Client: What are the target and the starting design?

Consultant: The target is an archaeal cyclophilin TM1367-like domain-containing protein: MSGIRIRTRNGEYRAELDGSDISNAIWLSLPFRTAINMMGGQIYFEMPIDHADPKEMVTKLNVGDIAYWPKVGALCFFYGPTPLSGDDRLPVSRYPVTKIGRMIDDCSSMEDAGDRQHITIEQAF

The starting binder is a nanobody: QVQLVESGGGLVQAGGSLRLSCAASGIIFSSYSMAWYRQDPGKQRALVARILTTGFTVYDDSVKGRFTISRDNAKNTVHLQMNSLKPEDTAVYYCNAINIRLGAEYWGQGTQVTVSS

Folding the sequences together gives this model.
């Protein structure tokens, strides 16, 4: 399991990656800085990696989940309900994603990260 | 209006090469991830290659080393260079454009590639 540090304009968040092929490829590509997209309780952005096809794909997630969206090569942070969420207010991805980790810290303040602002992701030890 | 127009398909003998092209109009091309998909009769479309807005490329394992995807943002085109073609590469090939921020996805009409043995 590999730790990462996530920094937005408004906060810093610790997370753990699950040691899958995708998460290891991500971890080895850090540090990484890019502009973000936001949609409801989801931050997402292109994260170029060379990866094997994931075996397990889901659309329903939990708050705090980190997932990879293989169709477009995007890394996703789910910090709250998304537009497709039902009565349970759990995040729902529009496309199938594979879970690769979780944020350890309370991530609710990610709603203030700012669409089109930058995120920095780095290895944590 | 958004259009993706494929060209370059056709009949080719095994071992040969083809270059597919897709011309895009009606989008801000540099903001779209572009891809080639293939469709076999009775099956869903399957990814062949994708080129991200950054230029990073992803290939299906069956085409690695034989196919090359590239984009020309100045001409609003994406290409698939198909080398060492095999009969199992026979399919309809579709151009695909996705903008993950807008949630927009577009498809071309497809171009037939037929590889004879």
């Amino acid at each position: 399991m590999s730790g990462i540090r996530i920094r937005t304009r408004n906060g810093e968040y610790r997370a753990e990656l699950d040691g899958s092929d995708i998460s290891n490829a991500i971890w080895l590509s850090l540090p990484f800085r890019t502009a973000i997209n936001m949609m409801g309780g989801q931050i997402y952005f292109e994260m170029p990696i060379d990866h094997a096809d994931p075996k397990e794909m889901v659309t329903k997630l939990n708050v705090g989940d980190i997932a990879y969206w293989p169709k477009v090569g995007a890394l996703c942070f789910f910090y709250g309900p998304t537009p497709l969420s039902g009565d349970d207010r759990l995040p729902v991805s529009r496309y199938p994603v594979t879970k690769i980790g979780r944020m350890i810290d309370d991530c609710s303040s990610m709603e203030d990260a700012g669409d089109r602002q930058h995120i920095t992701i780095e290895q944590a030890f | 209006q958004v259009q993706l127009v494929e060209s370059g398909g056709g009949l080719v003998q095994a071992g040969g090469s083809l270059r597919l092209s897709c011309a895009a109009s009606g989008i801000i091309f540099s903001s779209y991830s572009m891809a080639w998909y293939r469709q076999d009769p009775g099956k869903q479309r399957a990814l062949v290659a994708r080129i991200l807005t950054t230029g990073f490329t992803v290939y299906d394992d069956s085409v690695k080393g034989r196919f090359t995807i590239s984009r020309d943002n100045a001409k609003n085109t994406v290409h698939l260079q198909m080398n060492s073609l095999k009969p199992e590469d026979t399919a309809v090939y579709y151009c695909n454009a996705i903008n993950i921020r807008l949630g927009a996805e577009y498809w071309g009409q497809g171009t037939q590639v037929t590889v004879s043995s």

Residues are numbered sequentially along each chain, without an antibody numbering scheme. All structures and binding effects here are model predictions, so experiments might show something different.

Client: How does the nanobody sit?

Consultant: Mainly on CDR2 and CDR3. In CDR2, R50 hydrogen-bonds to the backbone of target K71, and T53 to target E46. Binder L52 lies against target E46 and P48, and binder F56 against target P48 and I49.

In CDR3, I98 touches target K71 and V72, while I100 nestles among target Y44, F45, W69 and V72. Binder R101 and E105 form salt bridges with target D115 and K71, respectively.

Client: How is binding affected by R101->D in the nanobody?

Consultant: Negatively, the predictions say. In the parent sequence, meaning the best design so far, R101 pairs with target D115, hydrogen-bonds to target N37 and rests against the like-charged target R116. The mutant has no reliable modelled placement. Aspartate is short and negative, so it probably gives up the salt bridge and may repel D115.

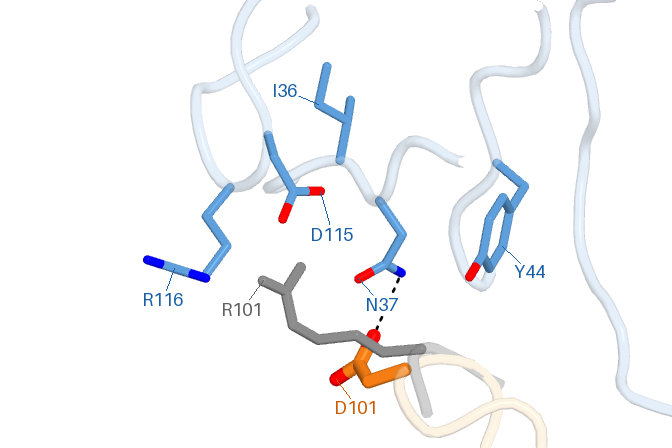
R101->D near target N37, D115 and R116, with the old side chain gray, the new one orange and target residues blue. In every panel, a dashed line is a polar contact in that particular model; the text goes by what most predictions agree on, which may be fewer bonds.

Client: In what direction, if any, would R101->Y move binding?

Consultant: Downward, by prediction, and again the binder's placement is uncertain. Tyrosine offers bulk and a hydrogen-bonding hydroxyl, but no charge to pair with target D115. A rigid ring may also fit poorly where a flexible arginine lay.

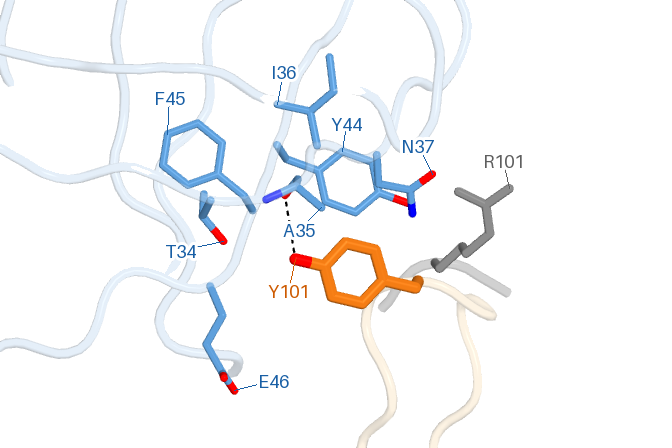
R101->Y with target residues including N37, Y44, F45 and E46.

Client: I'm worried R101->K might wreck binding. Should I be?

Consultant: Yes, binding is predicted to worsen, with no dependable arrangement to inspect. Lysine keeps the positive charge, so charge alone seems insufficient. The three replacements together suggest that arginine's reach and flat, multi-donor tip let it engage target N37 and D115 at once. The parent sequence keeps R101.

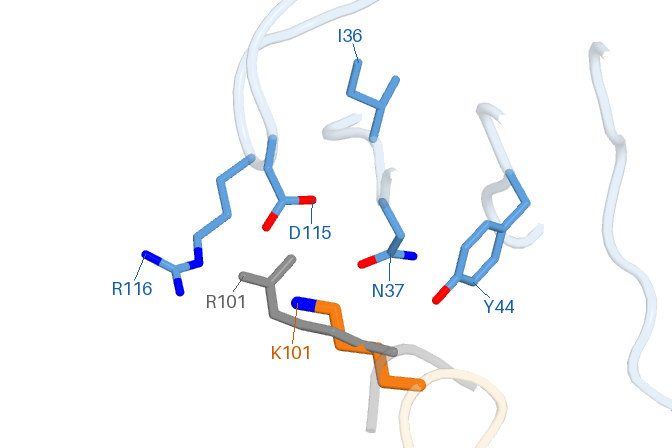
R101->K beside target N37, Y44, D115 and R116.

Client: What do L52->K and I98->M together do to binding?

Consultant: They are expected to weaken it. Binder L52 covered target E46 and P48, and binder I98 met target K71 and V72, but the mutant's contacts can't be trusted. Lysine puts a charge on a partly nonpolar patch, and methionine trades a branched side chain for a floppier one. Either could be responsible.

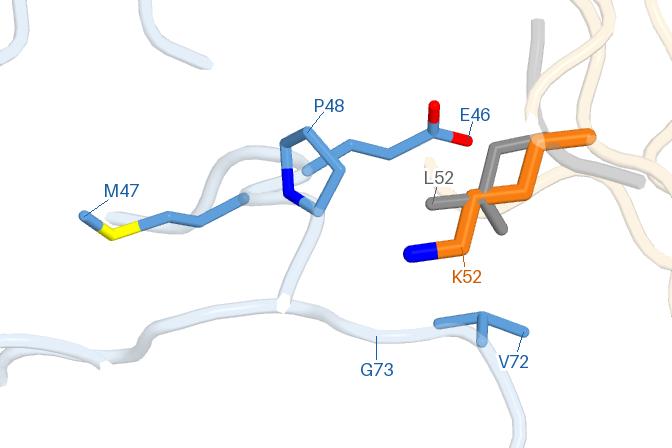
L52->K near target E46, P48, V72 and G73.

Client: Which way, if any, does G103->S in CDR3 move binding?

Consultant: Neither way; predicted binding stays put. Glycine only grazes target R94, whereas serine rests against it. That small polar addition apparently buries too little surface to matter, and the parent sequence is unchanged.

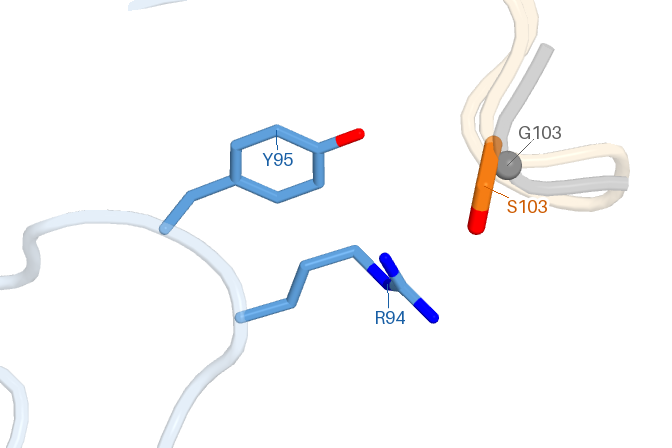
G103->S beside target R94 and Y95.

Client: Should I worry about L52->H with I98->E?

Consultant: Yes, the prediction is weaker binding, without a credible docked structure. Both edits put polar groups where hydrocarbon met the target, around its P48 and V72. Glutamate might seem a partner for target K71, but partly burying a charge can cost more than pairing repays. The two effects can't be separated, and neither edit is kept.

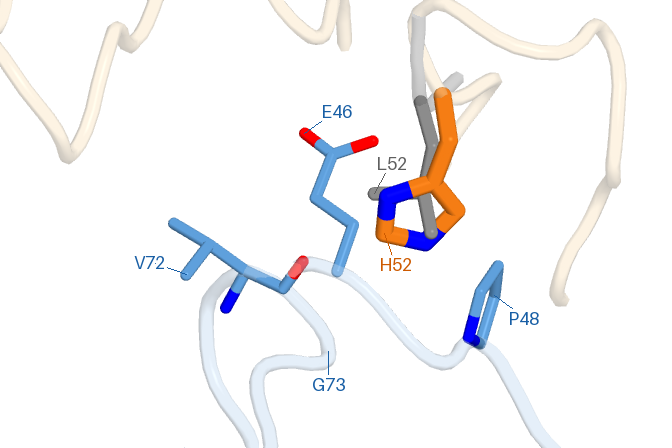
L52->H near target E46, P48, V72 and G73.

Client: How does binding respond to G103->L?

Consultant: Positively, in the model. Where glycine just brushed target R94, leucine reaches target M39, W69 and Y95, although binder I98 loses touch with target K71. A sizeable nonpolar side chain suits that methionine and those aromatic rings, which would explain why leucine helps where serine didn't. This mutant becomes the parent sequence.

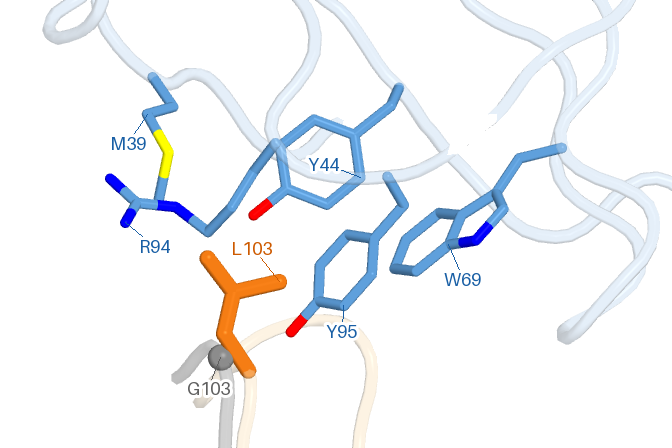
G103->L among target M39, Y44, W69, R94 and Y95.

Client: In what direction would E105->Q take binding?

Consultant: Sharply downward, according to the prediction. Binder E105 forms a salt bridge with target K71, and the mutant has no convincing position on the target. Glutamine is nearly the same size but neutral, so the negative charge is very likely what counts. E105 stays.

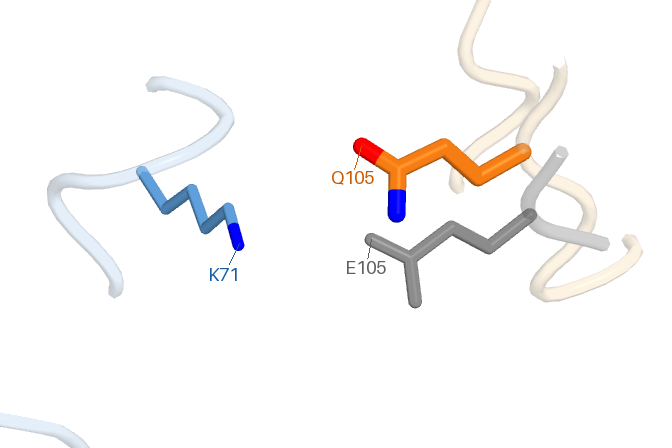
E105->Q with target K71.

Client: Might L52->F wreck binding?

Consultant: No, it should enhance predicted binding. In the current parent sequence, leucine contacts only target P48; phenylalanine spans target E46, P48, V72 and G73. The broad ring plausibly covers this patch more fully.

Elsewhere, framework K64 gains a salt bridge with target D50, and binder I98 regains target K71. Binder S33 loses a hydrogen bond to target E46, and binder I100 slips off target W69, so the benefit may reflect resettling as well as the ring itself. F52 is carried forward.

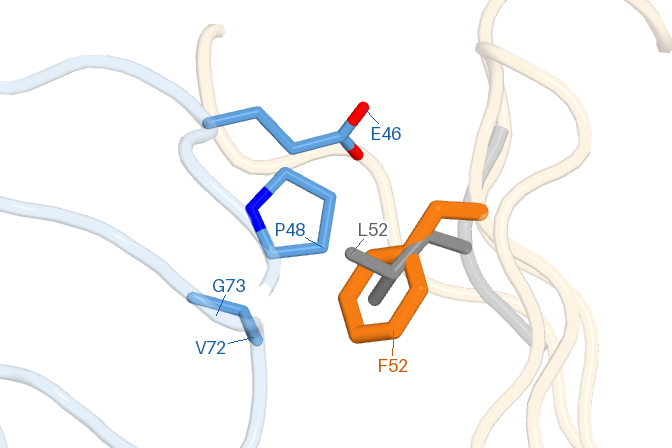
L52->F against target E46, P48, V72 and G73.

Client: How is binding affected by I98->F?

Consultant: Favorably, as computed. Isoleucine touched target K71 and V72; phenylalanine keeps V72 and exchanges K71 for W69. An aromatic ring is a natural neighbor for tryptophan, and binder L103 also picks up target Y44.

That apparently outweighs some losses: binder I100 gives up target V72 and its backbone hydrogen bond to target Y44, and binder T53 sits less snugly on target E46. F98 joins the parent sequence.

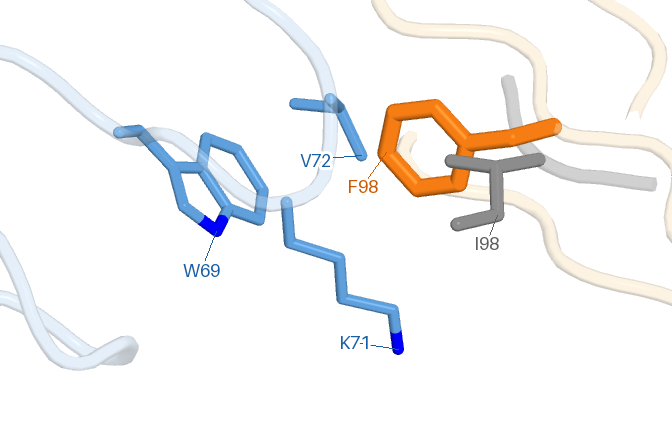
I98->F beside target W69, K71 and V72.

Client: Does I100->L push binding up or down?

Consultant: Neither; it holds about steady in the prediction. Isoleucine lies against target Y44, F45 and E46, and leucine keeps these while adding target W69 and A74. The two are equally large and similarly greasy, so the wider reach may just redistribute the same bulk. I100 remains.

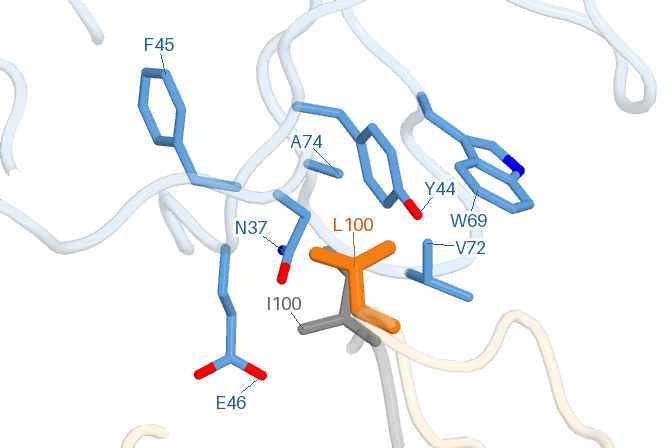
I100->L among target Y44, F45, E46, W69 and A74.

Client: Is T54->S in CDR2 cause for concern?

Consultant: No, it seems to leave predicted binding alone. Threonine skims target P48, and serine skims target E46 and P48. At the fringe of the interface, losing a methyl group probably matters little. The parent sequence stays as it is.

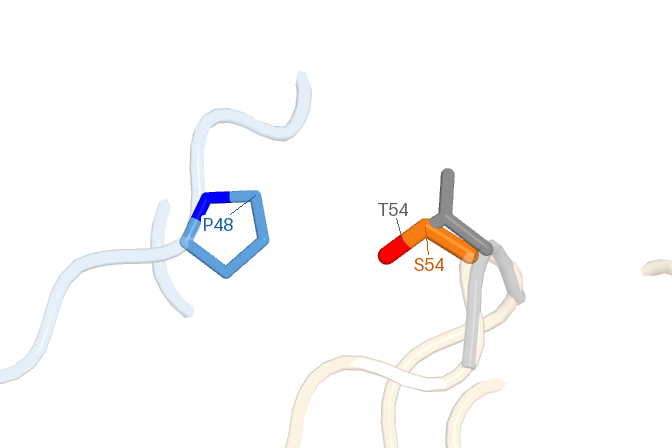
T54->S near target P48.

Client: And how is binding affected when T54->S comes with N99->L in CDR3?

Consultant: It is predicted to improve. S54 again makes only glancing contact, and neither asparagine nor leucine at binder position 99 holds a lasting contact with the target. The gains appear elsewhere: binder T53 settles against target E46 and adds a backbone hydrogen bond to it, while binder R101 makes one to target Y44.

Since T54->S alone was neutral, N99->L seems to matter, by itself or together with serine. It may reshape CDR3, but its own contacts don't explain the result. Both edits are carried forward.

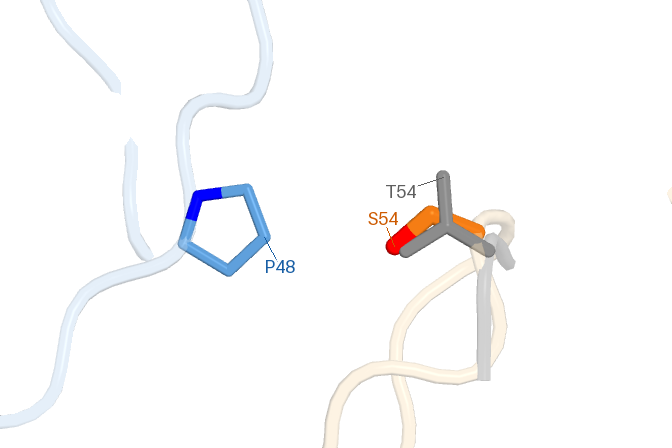
T54->S, one of this mutant's edits, near target P48.

Client: Where do F52->V and F56->L together move binding?

Consultant: Far downward, in the model. Valine at 52 retains target E46 and P48 but no longer reaches V72 or G73. Leucine at 56 retains target P48 but loses I49. Binder T53 also loses its snug fit and backbone hydrogen bond with target E46, and binder R101 eases off target N37, while binder V58 gains target P48.

Shrinking both rings probably leaves CDR2 too little surface to seat firmly, though this mutant alone can't apportion the blame. Neither edit is kept.

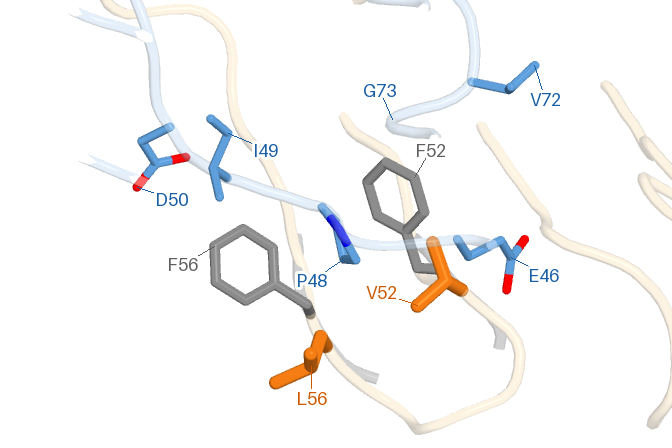
F52->V and F56->L with target E46, P48, I49, V72 and G73.

Client: I'm worried about L103->P. Should I be?

Consultant: Yes, expect weaker binding. Leucine now touches target M39, Y44, W69, R94 and Y95, and proline keeps only W69 and Y95. Binder I100 recovers its backbone hydrogen bond to target Y44, evidently without making up the difference. Proline is compact and constrains the backbone; like glycine and serine, it probably lacks the reach to fill this site. L103 stays.

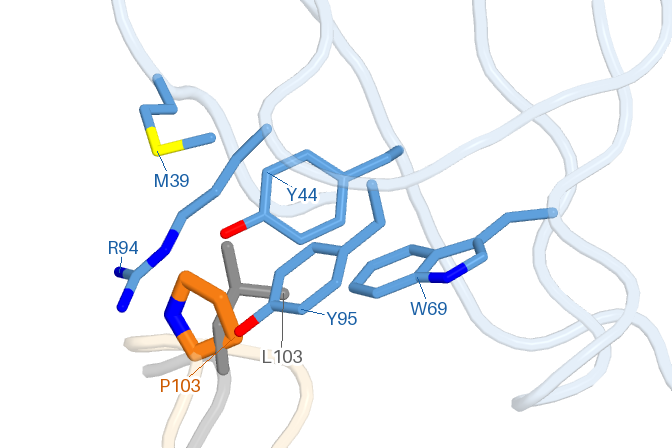
L103->P among target M39, Y44, W69, R94 and Y95.

Client: How is binding affected by F56->S?

Consultant: It isn't, really, as far as the prediction goes. Phenylalanine lies on target P48 and I49, while serine touches only P48. So the ring and its I49 contact look dispensable. That points to F52->V as the likelier cause of the earlier double mutant's drop, although neither of those edits was tried alone. The parent sequence keeps F56.

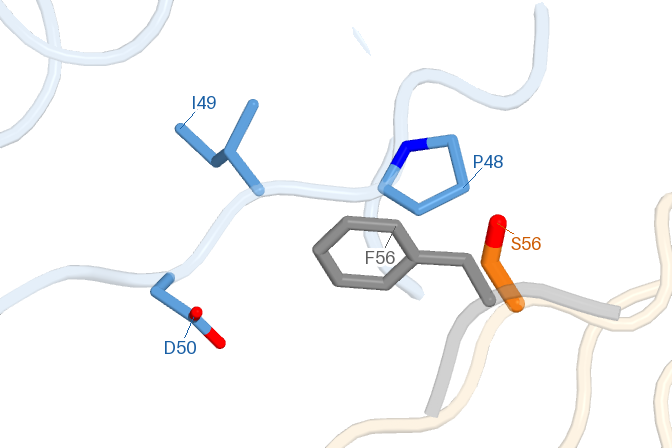
F56->S near target P48, I49 and D50.

Client: Which design comes out best overall?

Consultant: The one carrying L52->F, T54->S, I98->F, N99->L and G103->L: QVQLVESGGGLVQAGGSLRLSCAASGIIFSSYSMAWYRQDPGKQRALVARIFTSGFTVYDDSVKGRFTISRDNAKNTVHLQMNSLKPEDTAVYYCNAFLIRLLAEYWGQGTQVTVSS

It is predicted to bind far better than the start, and its interface is modelled with confidence.

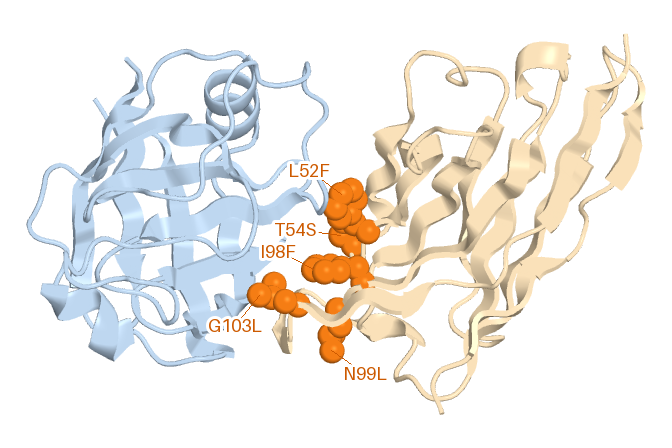
The whole final complex, with the target pale blue, the binder pale orange and side chains that differ from the start as orange spheres.

Client: So what does this target want from a binder?

Consultant: The predictions favor substantial nonpolar side chains combined with specific charge pairs. They prefer phenylalanine at binder 52, across target E46, P48, V72 and G73, and at binder 98, against target W69 and V72. Leucine at binder 103 suits the site around target M39, Y44, W69 and Y95. Binder 100 takes isoleucine or leucine against target Y44 and F45.

They also favor keeping binder R101 for target D115 and binder E105 for target K71. Binder R50, T53 and K64 supply further polar contacts, though none was varied. Binder 54 and 56 tolerate serine, and leucine at 99 appears to help indirectly, at least alongside S54.

The predictions argue against replacing R101, even with lysine, neutralizing E105, or putting a small residue at 103. Less certainly, because those edits came in pairs, they discourage small or polar side chains at 52 and a charge at 98.